Antibody substitutions against a Dacryopinax primogenitus NADP-binding protein

Target, the NADP-binding protein from Dacryopinax primogenitus: MSEAQVWLVTGANSGFGKLMIELVLRRGGKCVATSIDPSALKPLEEAYRGSLLNLYLDVNNESEILAAFSEARETFGRVDVVFNNAGLLLRGVVESVPEATARKVFDVNFWGSTNVTKEAVRFFREVNGPKRGGKMVVVSSSSGIVAGPLFAHYAASKQAVEAVTVGMSKELKPEWNIQALSLSSHKNTCSTL

Starting antibody Fv, with heavy (HC) and light (LC) chains each numbered sequentially: VH: EVQLQQFGAELVKPGASVKISCKASGYEFILYVMDWVKQSHGKSLEWIGDIFALVGWTVYNQKFKGKATLTVDKSSSTAYMELRSLTSEDTAIYYCARQYFFVSDHWGQGTSVTVSS VL: DIVMTQSPSSLSVSAGEKVTMSCKSSQSLDSVLYDDYSVAWYQQKPGQPPKLLISGASNRASGVPDRFTGSGSGTDFTLTISSVQAEDLAVYYCQNSYKTPYTFGAGTKLELK

In silico complex, binder last:
Amino acid sequence: MSEAQVWLVTGANSGFGKLMIELVLRRGGKCVATSIDPSALKPLEEAYRGSLLNLYLDVNNESEILAAFSEARETFGRVDVVFNNAGLLLRGVVESVPEATARKVFDVNFWGSTNVTKEAVRFFREVNGPKRGGKMVVVSSSSGIVAGPLFAHYAASKQAVEAVTVGMSKELKPEWNIQALSLSSHKNTCSTL
Amino acid sequence: EVQLQQFGAELVKPGASVKISCKASGYEFILYVMDWVKQSHGKSLEWIGDIFALVGWTVYNQKFKGKATLTVDKSSSTAYMELRSLTSEDTAIYYCARQYFFVSDHWGQGTSVTVSS
Amino acid sequence: DIVMTQSPSSLSVSAGEKVTMSCKSSQSLDSVLYDDYSVAWYQQKPGQPPKLLISGASNRASGVPDRFTGSGSGTDFTLTISSVQAEDLAVYYCQNSYKTPYTFGAGTKLELK
Repeated sequence: MSEAQVWLVTGANSGFGKLMIELVLRRGGKCVATSIDPSALKPLEEAYRGSLLNLYLDVNNESEILAAFSEARETFGRVDVVFNNAGLLLRGVVESVPEATARKVFDVNFWGSTNVTKEAVRFFREVNGPKRGGKMVVVSSSSGIVAGPLFAHYAASKQAVEAVTVGMSKELKPEWNIQALSLSSHKNTCSTL
Repeated sequence: EVQLQQFGAELVKPGASVKISCKASGYEFILYVMDWVKQSHGKSLEWIGDIFALVGWTVYNQKFKGKATLTVDKSSSTAYMELRSLTSEDTAIYYCARQYFFVSDHWGQGTSVTVSS
Repeated sequence: DIVMTQSPSSLSVSAGEKVTMSCKSSQSLDSVLYDDYSVAWYQQKPGQPPKLLISGASNRASGVPDRFTGSGSGTDFTLTISSVQAEDLAVYYCQNSYKTPYTFGAGTKLELK
């Protein structure tokens, strides 16, 4: 390992997000952990002083997205991997789920994720530069989930973000040195550049 | 259902190299570290090293630096270990295993490498 | 490197008996961050790959029967089988999961009388 990589992770307070933070830190990488509950990572902050930046981020708030990337630049000077993981699970019968609740799921899973992706691409192009570029990984937990009882809105939101991710990956220019990866349980691999 | 497919046997001559494979299915291959473990007949397990497929990070047990090389093919979800300059001491079963929270939670069936003199 | 020392090397017991086996590390594996990752225990039956039983010294893996209990901290770790069954005949390995290299103990072989 000749060079430490910097990861920015959304939804870092639990689940795959927290696991990824722990994995990266133990392997000598650096992390910008972002979540709506930074307290979940407090034990790691002291042990990984200088390698972990732990921030509050609601992905629905575009100014907080910009601030998180700005703090990443000020602290580490680069971001090599953006692990776009934040999401809300919604369980409910379609006829009974309040529209506001369903819209909130889309606000987080689709719009929040899309806005993080857009800022990640800008950061890779303008801060990292084309020689470094970057990797953006969008987590879709539901490609194997058929629209079954109780999960229709959640599944729809994840399919929407997967479609945008695939579309955006095809718009990336080769000289930007950016890889956009979409994780799908059906494919056993990420969607390619 | 996590599966790690290894092929059962390789017979090789001293001084040669062998490259053994581990094809993963049933999970997000690139998100997990893959361990490689050696077991000589009648002996304990030896951790060789691991590889994190997403970024190609490798960590080796110092004992196996220069002996083993770990790689992945992301498009086929396959991990590889190449062993070089084989001697009779390399005769063993070699396992791949998926690492989850730093423990090996699923294991391949192993590839038996026999170095004939 | 962290050395993991297992004892005894073998045990011979009757079905239904309680069994305890020991794993000692050459340095403390206590961490405020990684207590769940400090020690793992594996079962290996003849002709099979190892199977994870315990992570983090005491957390049973999915599908592992309640009769398997892991405990310990610092340098001293224990695997207990409260009532041995015929299918428990295997070699049991502990592993340092705290820092690389992730070294294994030499194993404890469990035999039924």

All structures here are computed, so every effect on binding is a prediction rather than a measurement.

1. Q: HC Trp57, in CDR-H2, rests against target Val24 and Arg27. How does substituting Leu alter the interaction? A: The predicted interaction is greatly diminished, and the starting design remains the parent sequence. The mutant has no reliable pose. Leucine is hydrophobic too, but probably cannot replace the broad, flat indole ring.

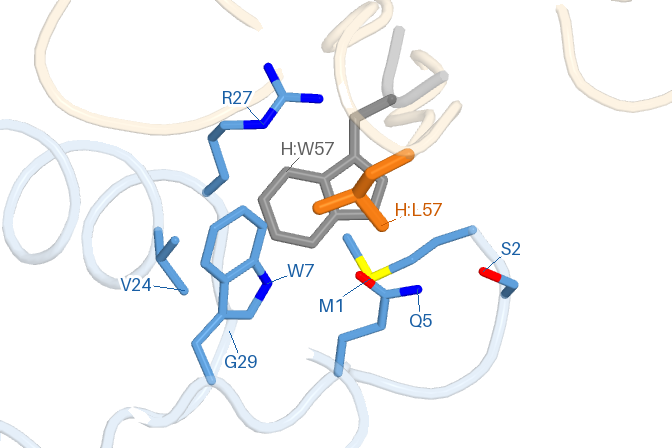
HC Trp57 to Leu near target Trp7, Val24 and Arg27, with the old side chain gray, the new one orange and target residues blue. Throughout, dashed lines are the polar contacts of just the one model drawn; only those that persist from model to model count as bonds in the text.

2. Q: HC Ile30, in CDR-H1, lies against target Leu183 and Cys190. Does Ile30 to Asn make the antibody bind better? A: No, it is predicted to bind worse. The pose shifts and Asn30 makes no lasting contact, although HC Trp57 and Phe102 gain interactions. A polar amide seems a poor partner for this nonpolar patch.

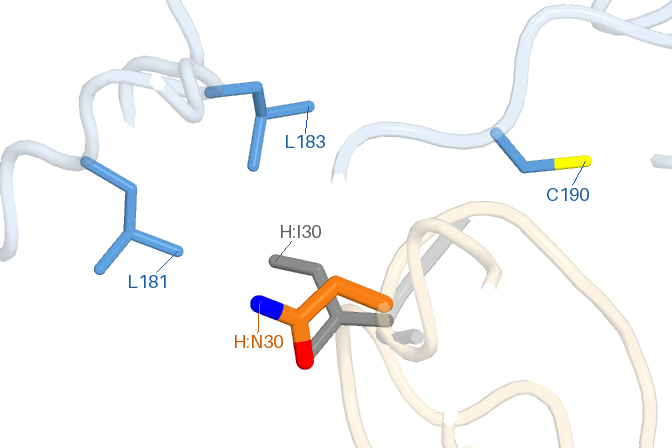
HC Ile30 to Asn, with target Leu181, Leu183 and Cys190.

3. Q: Suppose HC Ile30, on the same Leu183 and Cys190 patch, becomes Val. Does this mutant retain less affinity than the parent sequence? A: Yes, it is expected to retain less. Val30 keeps Leu183 but misses Cys190, and LC Tyr34 no longer leans on target Tyr48. Together with the Asn mutant, this suggests that reach matters as well as hydrophobicity.

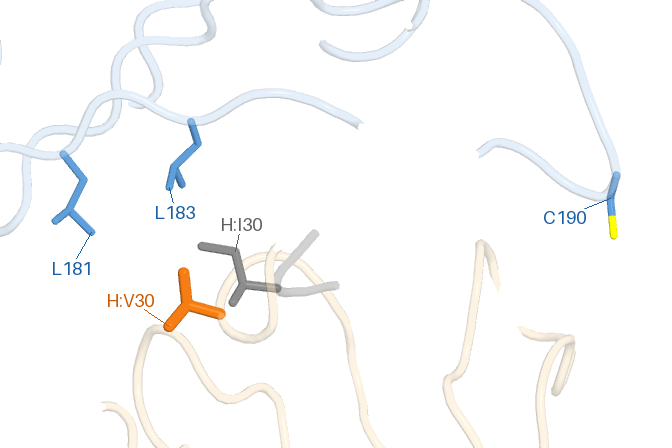
HC Ile30 to Val beside target Leu183 and Cys190.

4. Q: HC Val33, in CDR-H1, touches target Leu23 and Arg27. What does Val33 to Glu do to the interaction? A: The modelled interaction is much weaker, and no dependable pose emerges. Glutamate might seem a natural partner for arginine, but HC Asp50 already pairs with Arg27, and burying another charge beside Leu23 is probably costly.

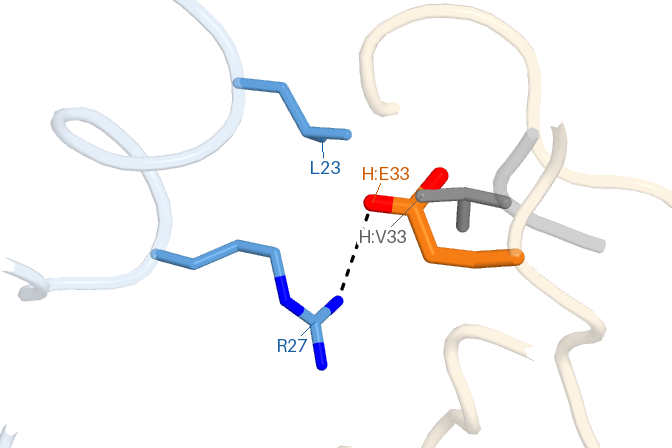
HC Val33 to Glu, with target Leu23 and Arg27.

5. Q: HC Leu54, in CDR-H2, nestles against Trp7 and Val137 on the target's strands. Does Leu54 to Asp improve binding? A: No, predicted binding is far worse. The mutant cannot be placed with confidence. A carboxylate would have to shed water to occupy this greasy surface, likely with little in return.

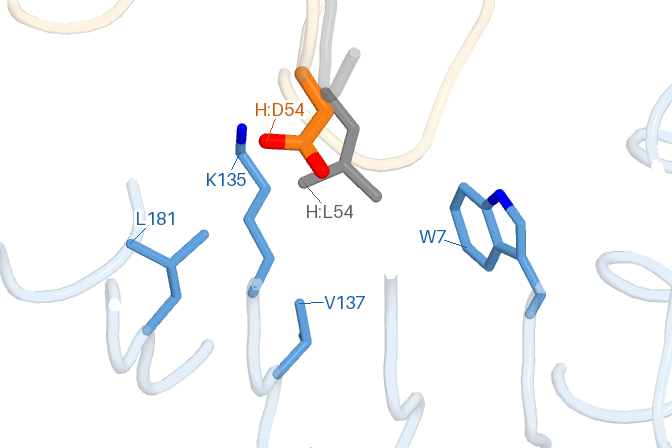
HC Leu54 to Asp, overlaid on the parent pose near target Trp7 and Val137.

6. Q: HC Glu28, in CDR-H1, only grazes target Leu183, Ser184 and Asn188. Does Glu28 to Asn leave less affinity? A: Yes, the computed affinity is lower, and the parent sequence stands. The mutant's pose is uncertain, and such faint original contacts do not explain the loss.

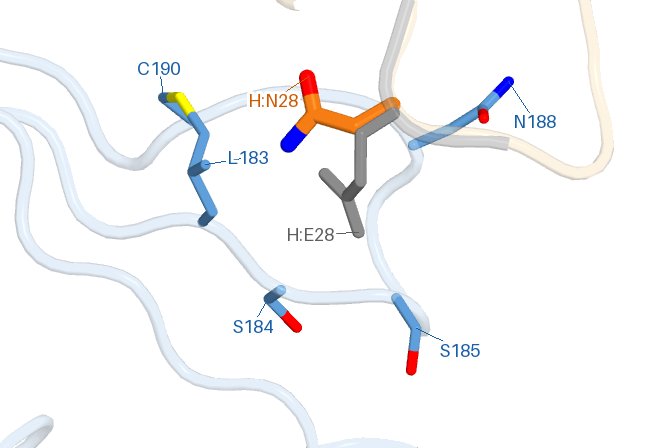
HC Glu28 to Asn, overlaid on the parent pose near target Leu183, Ser184 and Asn188.

7. Q: LC Leu33, in CDR-L1, sits on target Pro43, Leu44 and Ala47. How does Leu33 to Asp affect the interaction? A: The predicted interaction is essentially unaltered, and the substitution is not kept. Asp33 just brushes Pro43, and LC Tyr34 loses its packing against Tyr48. In this pose the position may be exposed enough for a charge to stay in water.

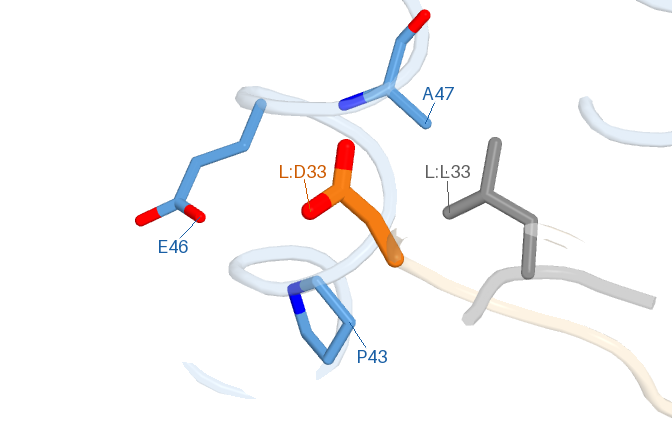
LC Leu33 to Asp near target Pro43 and Ala47, with the old binder overlaid on the new pose.

8. Q: LC Tyr34, in CDR-L1, lies against target Arg26 and Tyr48 and hydrogen-bonds to the latter. Does Tyr34 to Phe make binding better? A: Yes, predicted binding goes up, and this mutant becomes the parent sequence. The pose shifts, bringing Phe34 against Glu22. HC Val55 and Trp57 gain backbone hydrogen bonds to Lys135 and Arg27, and HC Val59 meets Arg27. Meanwhile HC Leu54 leaves Trp7, LC Leu33 leaves Ala47, and LC Tyr98 loses its backbone bond to Arg26. Removing the hydroxyl may free the antibody to settle into a better overall fit.

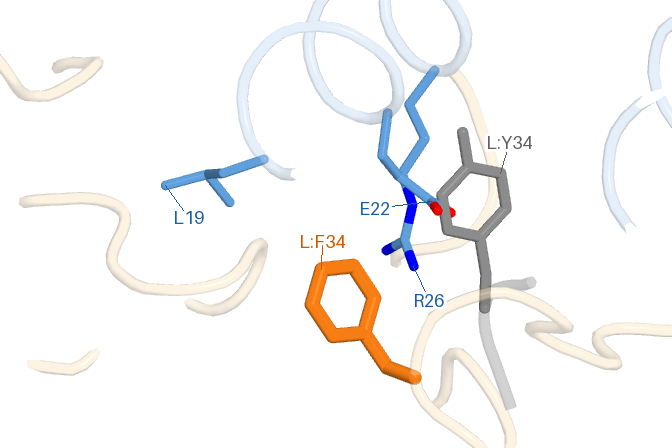
LC Tyr34 to Phe near target Leu19, Glu22 and Arg26, with the old binder overlaid on the new pose.

9. Q: LC Val39, in CDR-L1, has no persistent contact with the target. Does Val39 to Leu retain less affinity than the new parent sequence? A: No, it is predicted to retain about the same, and Val stays. Leu39 does not engage the target either, so the extra carbon presumably has nothing to offer the interface.

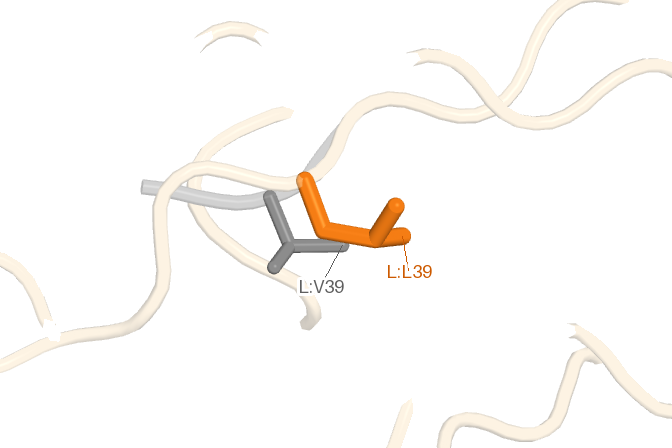
LC Val39 to Leu, with no target residue near enough to draw.

10. Q: In the current pose, HC Glu28 touches and hydrogen-bonds to target His186. How does Glu28 to Leu change the interaction? A: The modelled interaction stays about level, so Glu remains. Leu28 lies against Asn188 and Thr189, while HC Ile30 picks up Cys190. New packing may offset the lost hydrogen bond. The charge appears dispensable here, though the earlier Asn mutant warns that not every replacement is tolerated.

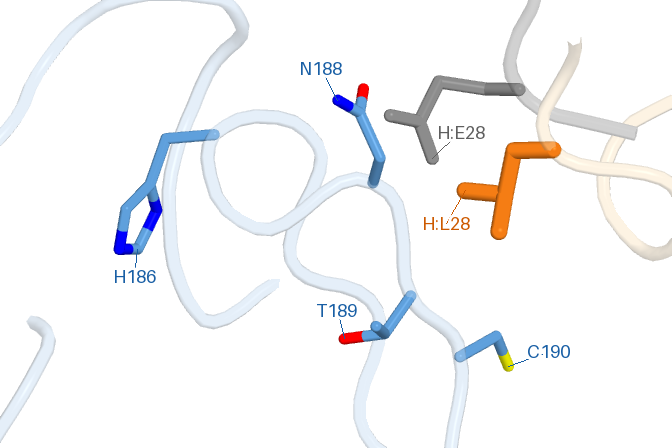
HC Glu28 to Leu, with target His186, Asn188 and Thr189.

11. Q: LC Lys99, in CDR-L3, makes only glancing contact with target Arg26. Does Lys99 to Ser help binding? A: No, the mutant is expected to bind worse. Ser99 is just as marginal a contact, but the pose moves. Despite some new heavy-chain packing, HC Val55 loses Lys135, including the backbone bond, and HC Trp57 loses Gln5. The cost seems indirect, perhaps arising from how this loop positions the antibody.

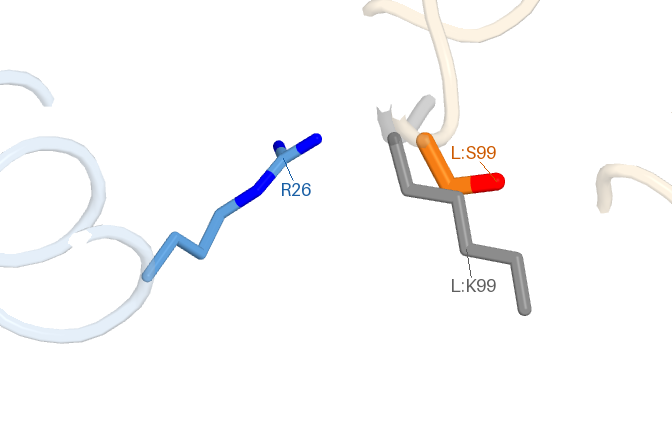
LC Lys99 to Ser near target Arg26, with the old binder overlaid on the new pose.

12. Q: HC Trp57 now spans target Gln5, Trp7, Val24, Arg27 and Gly29, with a backbone hydrogen bond to Arg27. Does Trp57 to Ile leave less affinity? A: Yes, far less is predicted. Ile57 preserves the backbone bond and still reaches Gln5 and Trp7, but gives up packing against Val24, Arg27 and Gly29. As with Leu, a smaller aliphatic group seems unable to bridge the target's strand and helix.

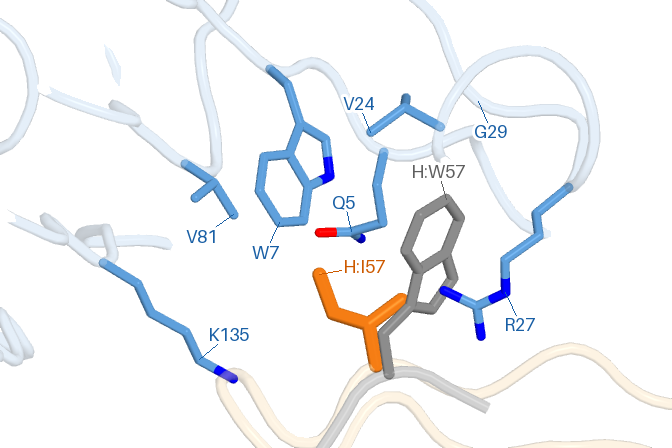
HC Trp57 to Ile among target Gln5, Trp7, Val24, Arg27 and Gly29.

13. Q: LC Leu33 now contacts target Lys18, Glu22 and Leu44. What happens to the interaction with Leu33 to Tyr? A: It is sharply diminished in the prediction. Tyr33 lies on Leu44 and Ala47 in a shifted pose. The heavy chain gains some packing, but HC Val55 and Trp57 lose their backbone bonds, and LC Ser38 loses its hydrogen bond to Arg26. Since the smaller Asp was tolerated in the earlier pose, bulk may be the problem.

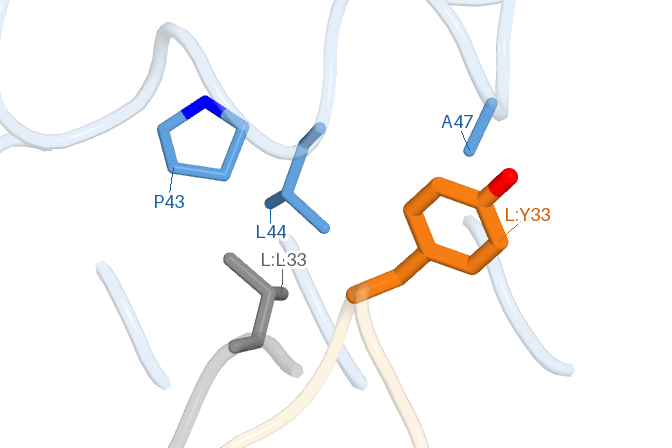
LC Leu33 to Tyr near target Leu44 and Ala47, with the old binder overlaid on the new pose.

14. Q: HC Phe102, in CDR-H3, presses against Glu22, Leu23 and Arg26 on a target helix. Does Phe102 to Leu strengthen binding? A: No, computed binding is much worse, with no trustworthy pose. The ring probably covers Leu23 and the carbon stretches of the charged side chains in a way leucine cannot.

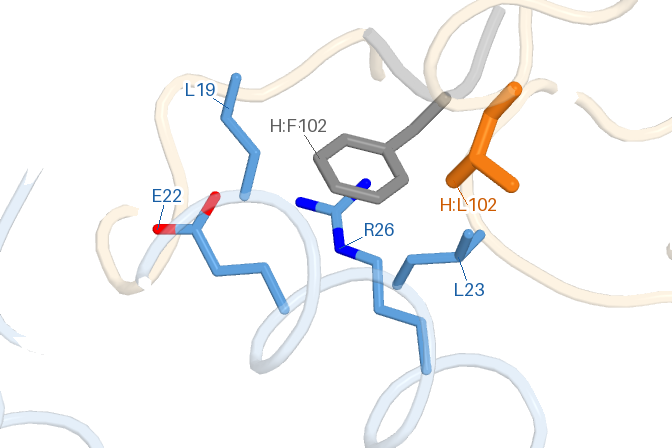
HC Phe102 to Leu, with target Glu22, Leu23 and Arg26.

15. Q: LC Tyr98, in CDR-L3, only skims target Arg26 and Tyr48. Does Tyr98 to Thr retain less affinity? A: Yes, it is predicted to retain much less. Thr98 makes a backbone hydrogen bond to Arg26, and LC Phe34 meets Leu44 and Tyr48 as the pose shifts. However, LC Leu33 loses Lys18 and Glu22, LC Ser38 loses its bond to Arg26, and HC Lys74 approaches the similarly charged target Lys135. The tyrosine may help hold the light-chain loops in place.

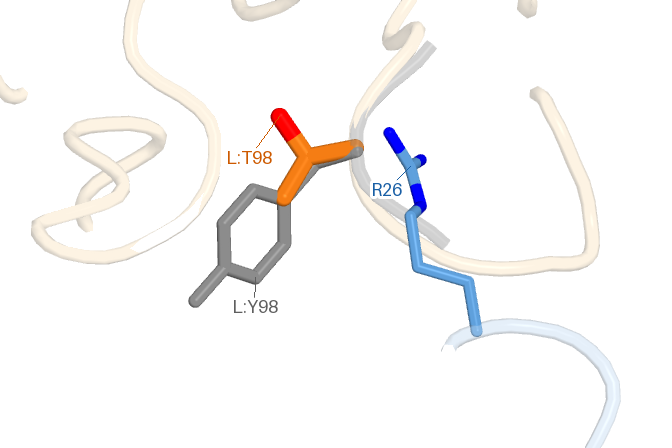
LC Tyr98 to Thr near target Arg26, with the old binder overlaid on the new pose.

16. Q: HC Tyr32, in CDR-H1, makes no consistent contact with the target. How does Tyr32 to His alter the interaction? A: The predicted interaction is enhanced, and this mutant becomes the parent sequence. His32 lightly touches Thr192 and Leu193 at the end of the target chain. A smaller ring may fit better there, but these slight contacts do not really explain the gain.

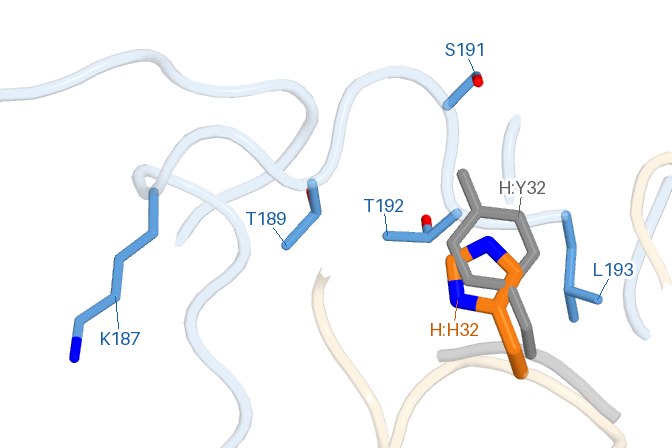
HC Tyr32 to His, with target Thr192 and Leu193.

17. Q: HC Gln99, in CDR-H3, is just within reach of target Leu23. Does Gln99 to Glu make the antibody bind better? A: No, it binds worse in the model, so Gln stays. Glu99 still only grazes Leu23, while HC Phe102 loses Leu19 and LC Leu33 loses Leu41. With size almost unchanged, the likely cause is a new charge beside a hydrophobic surface.

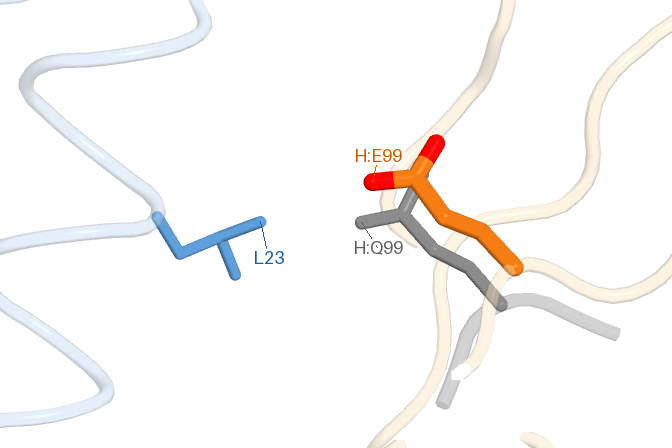
HC Gln99 to Glu beside target Leu23.

The best design carries LC Tyr34 to Phe and HC Tyr32 to His, and is predicted to bind far better than the starting antibody.

Final sequence: VH: EVQLQQFGAELVKPGASVKISCKASGYEFILHVMDWVKQSHGKSLEWIGDIFALVGWTVYNQKFKGKATLTVDKSSSTAYMELRSLTSEDTAIYYCARQYFFVSDHWGQGTSVTVSS VL: DIVMTQSPSSLSVSAGEKVTMSCKSSQSLDSVLFDDYSVAWYQQKPGQPPKLLISGASNRASGVPDRFTGSGSGTDFTLTISSVQAEDLAVYYCQNSYKTPYTFGAGTKLELK

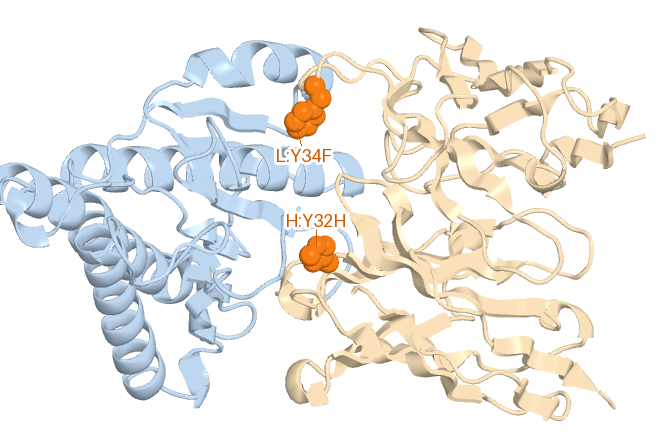
The final complex, with the target pale blue, the binder pale orange and the substituted side chains as orange spheres.

What does this target want from a binder? The predictions favor broad aromatic coverage of its helix from Leu19 to Arg27 and the adjoining strands. HC Trp57 and Phe102 are poorly replaced by the aliphatic residues tried, while HC Phe52 and Phe101 add further ring contacts. Nonpolar side chains are favored at HC Val33 against Leu23, at HC Leu54 against Val137, and at HC Ile30, where even Val falls short.

Polar contacts in the final model centre on the target's arginines. HC Asp50 forms a salt bridge with Arg27, the backbone of HC Trp57 bonds to that same residue, and LC Ser38, Ser97 and Thr100 hydrogen-bond to Arg26. Farther out, HC Val55 makes a backbone bond to Lys135, and HC Lys65 pairs with Glu3.

The predictions also favor Phe over Tyr at LC 34 and His over Tyr at HC 32. They argue against acids at HC 33, 54 and 99, Asn at HC 28 and 30, and a bulky ring at LC 33. LC Tyr98 and Lys99 appear worth keeping despite their slight contacts, because shortening either shifts the pose and lowers predicted binding.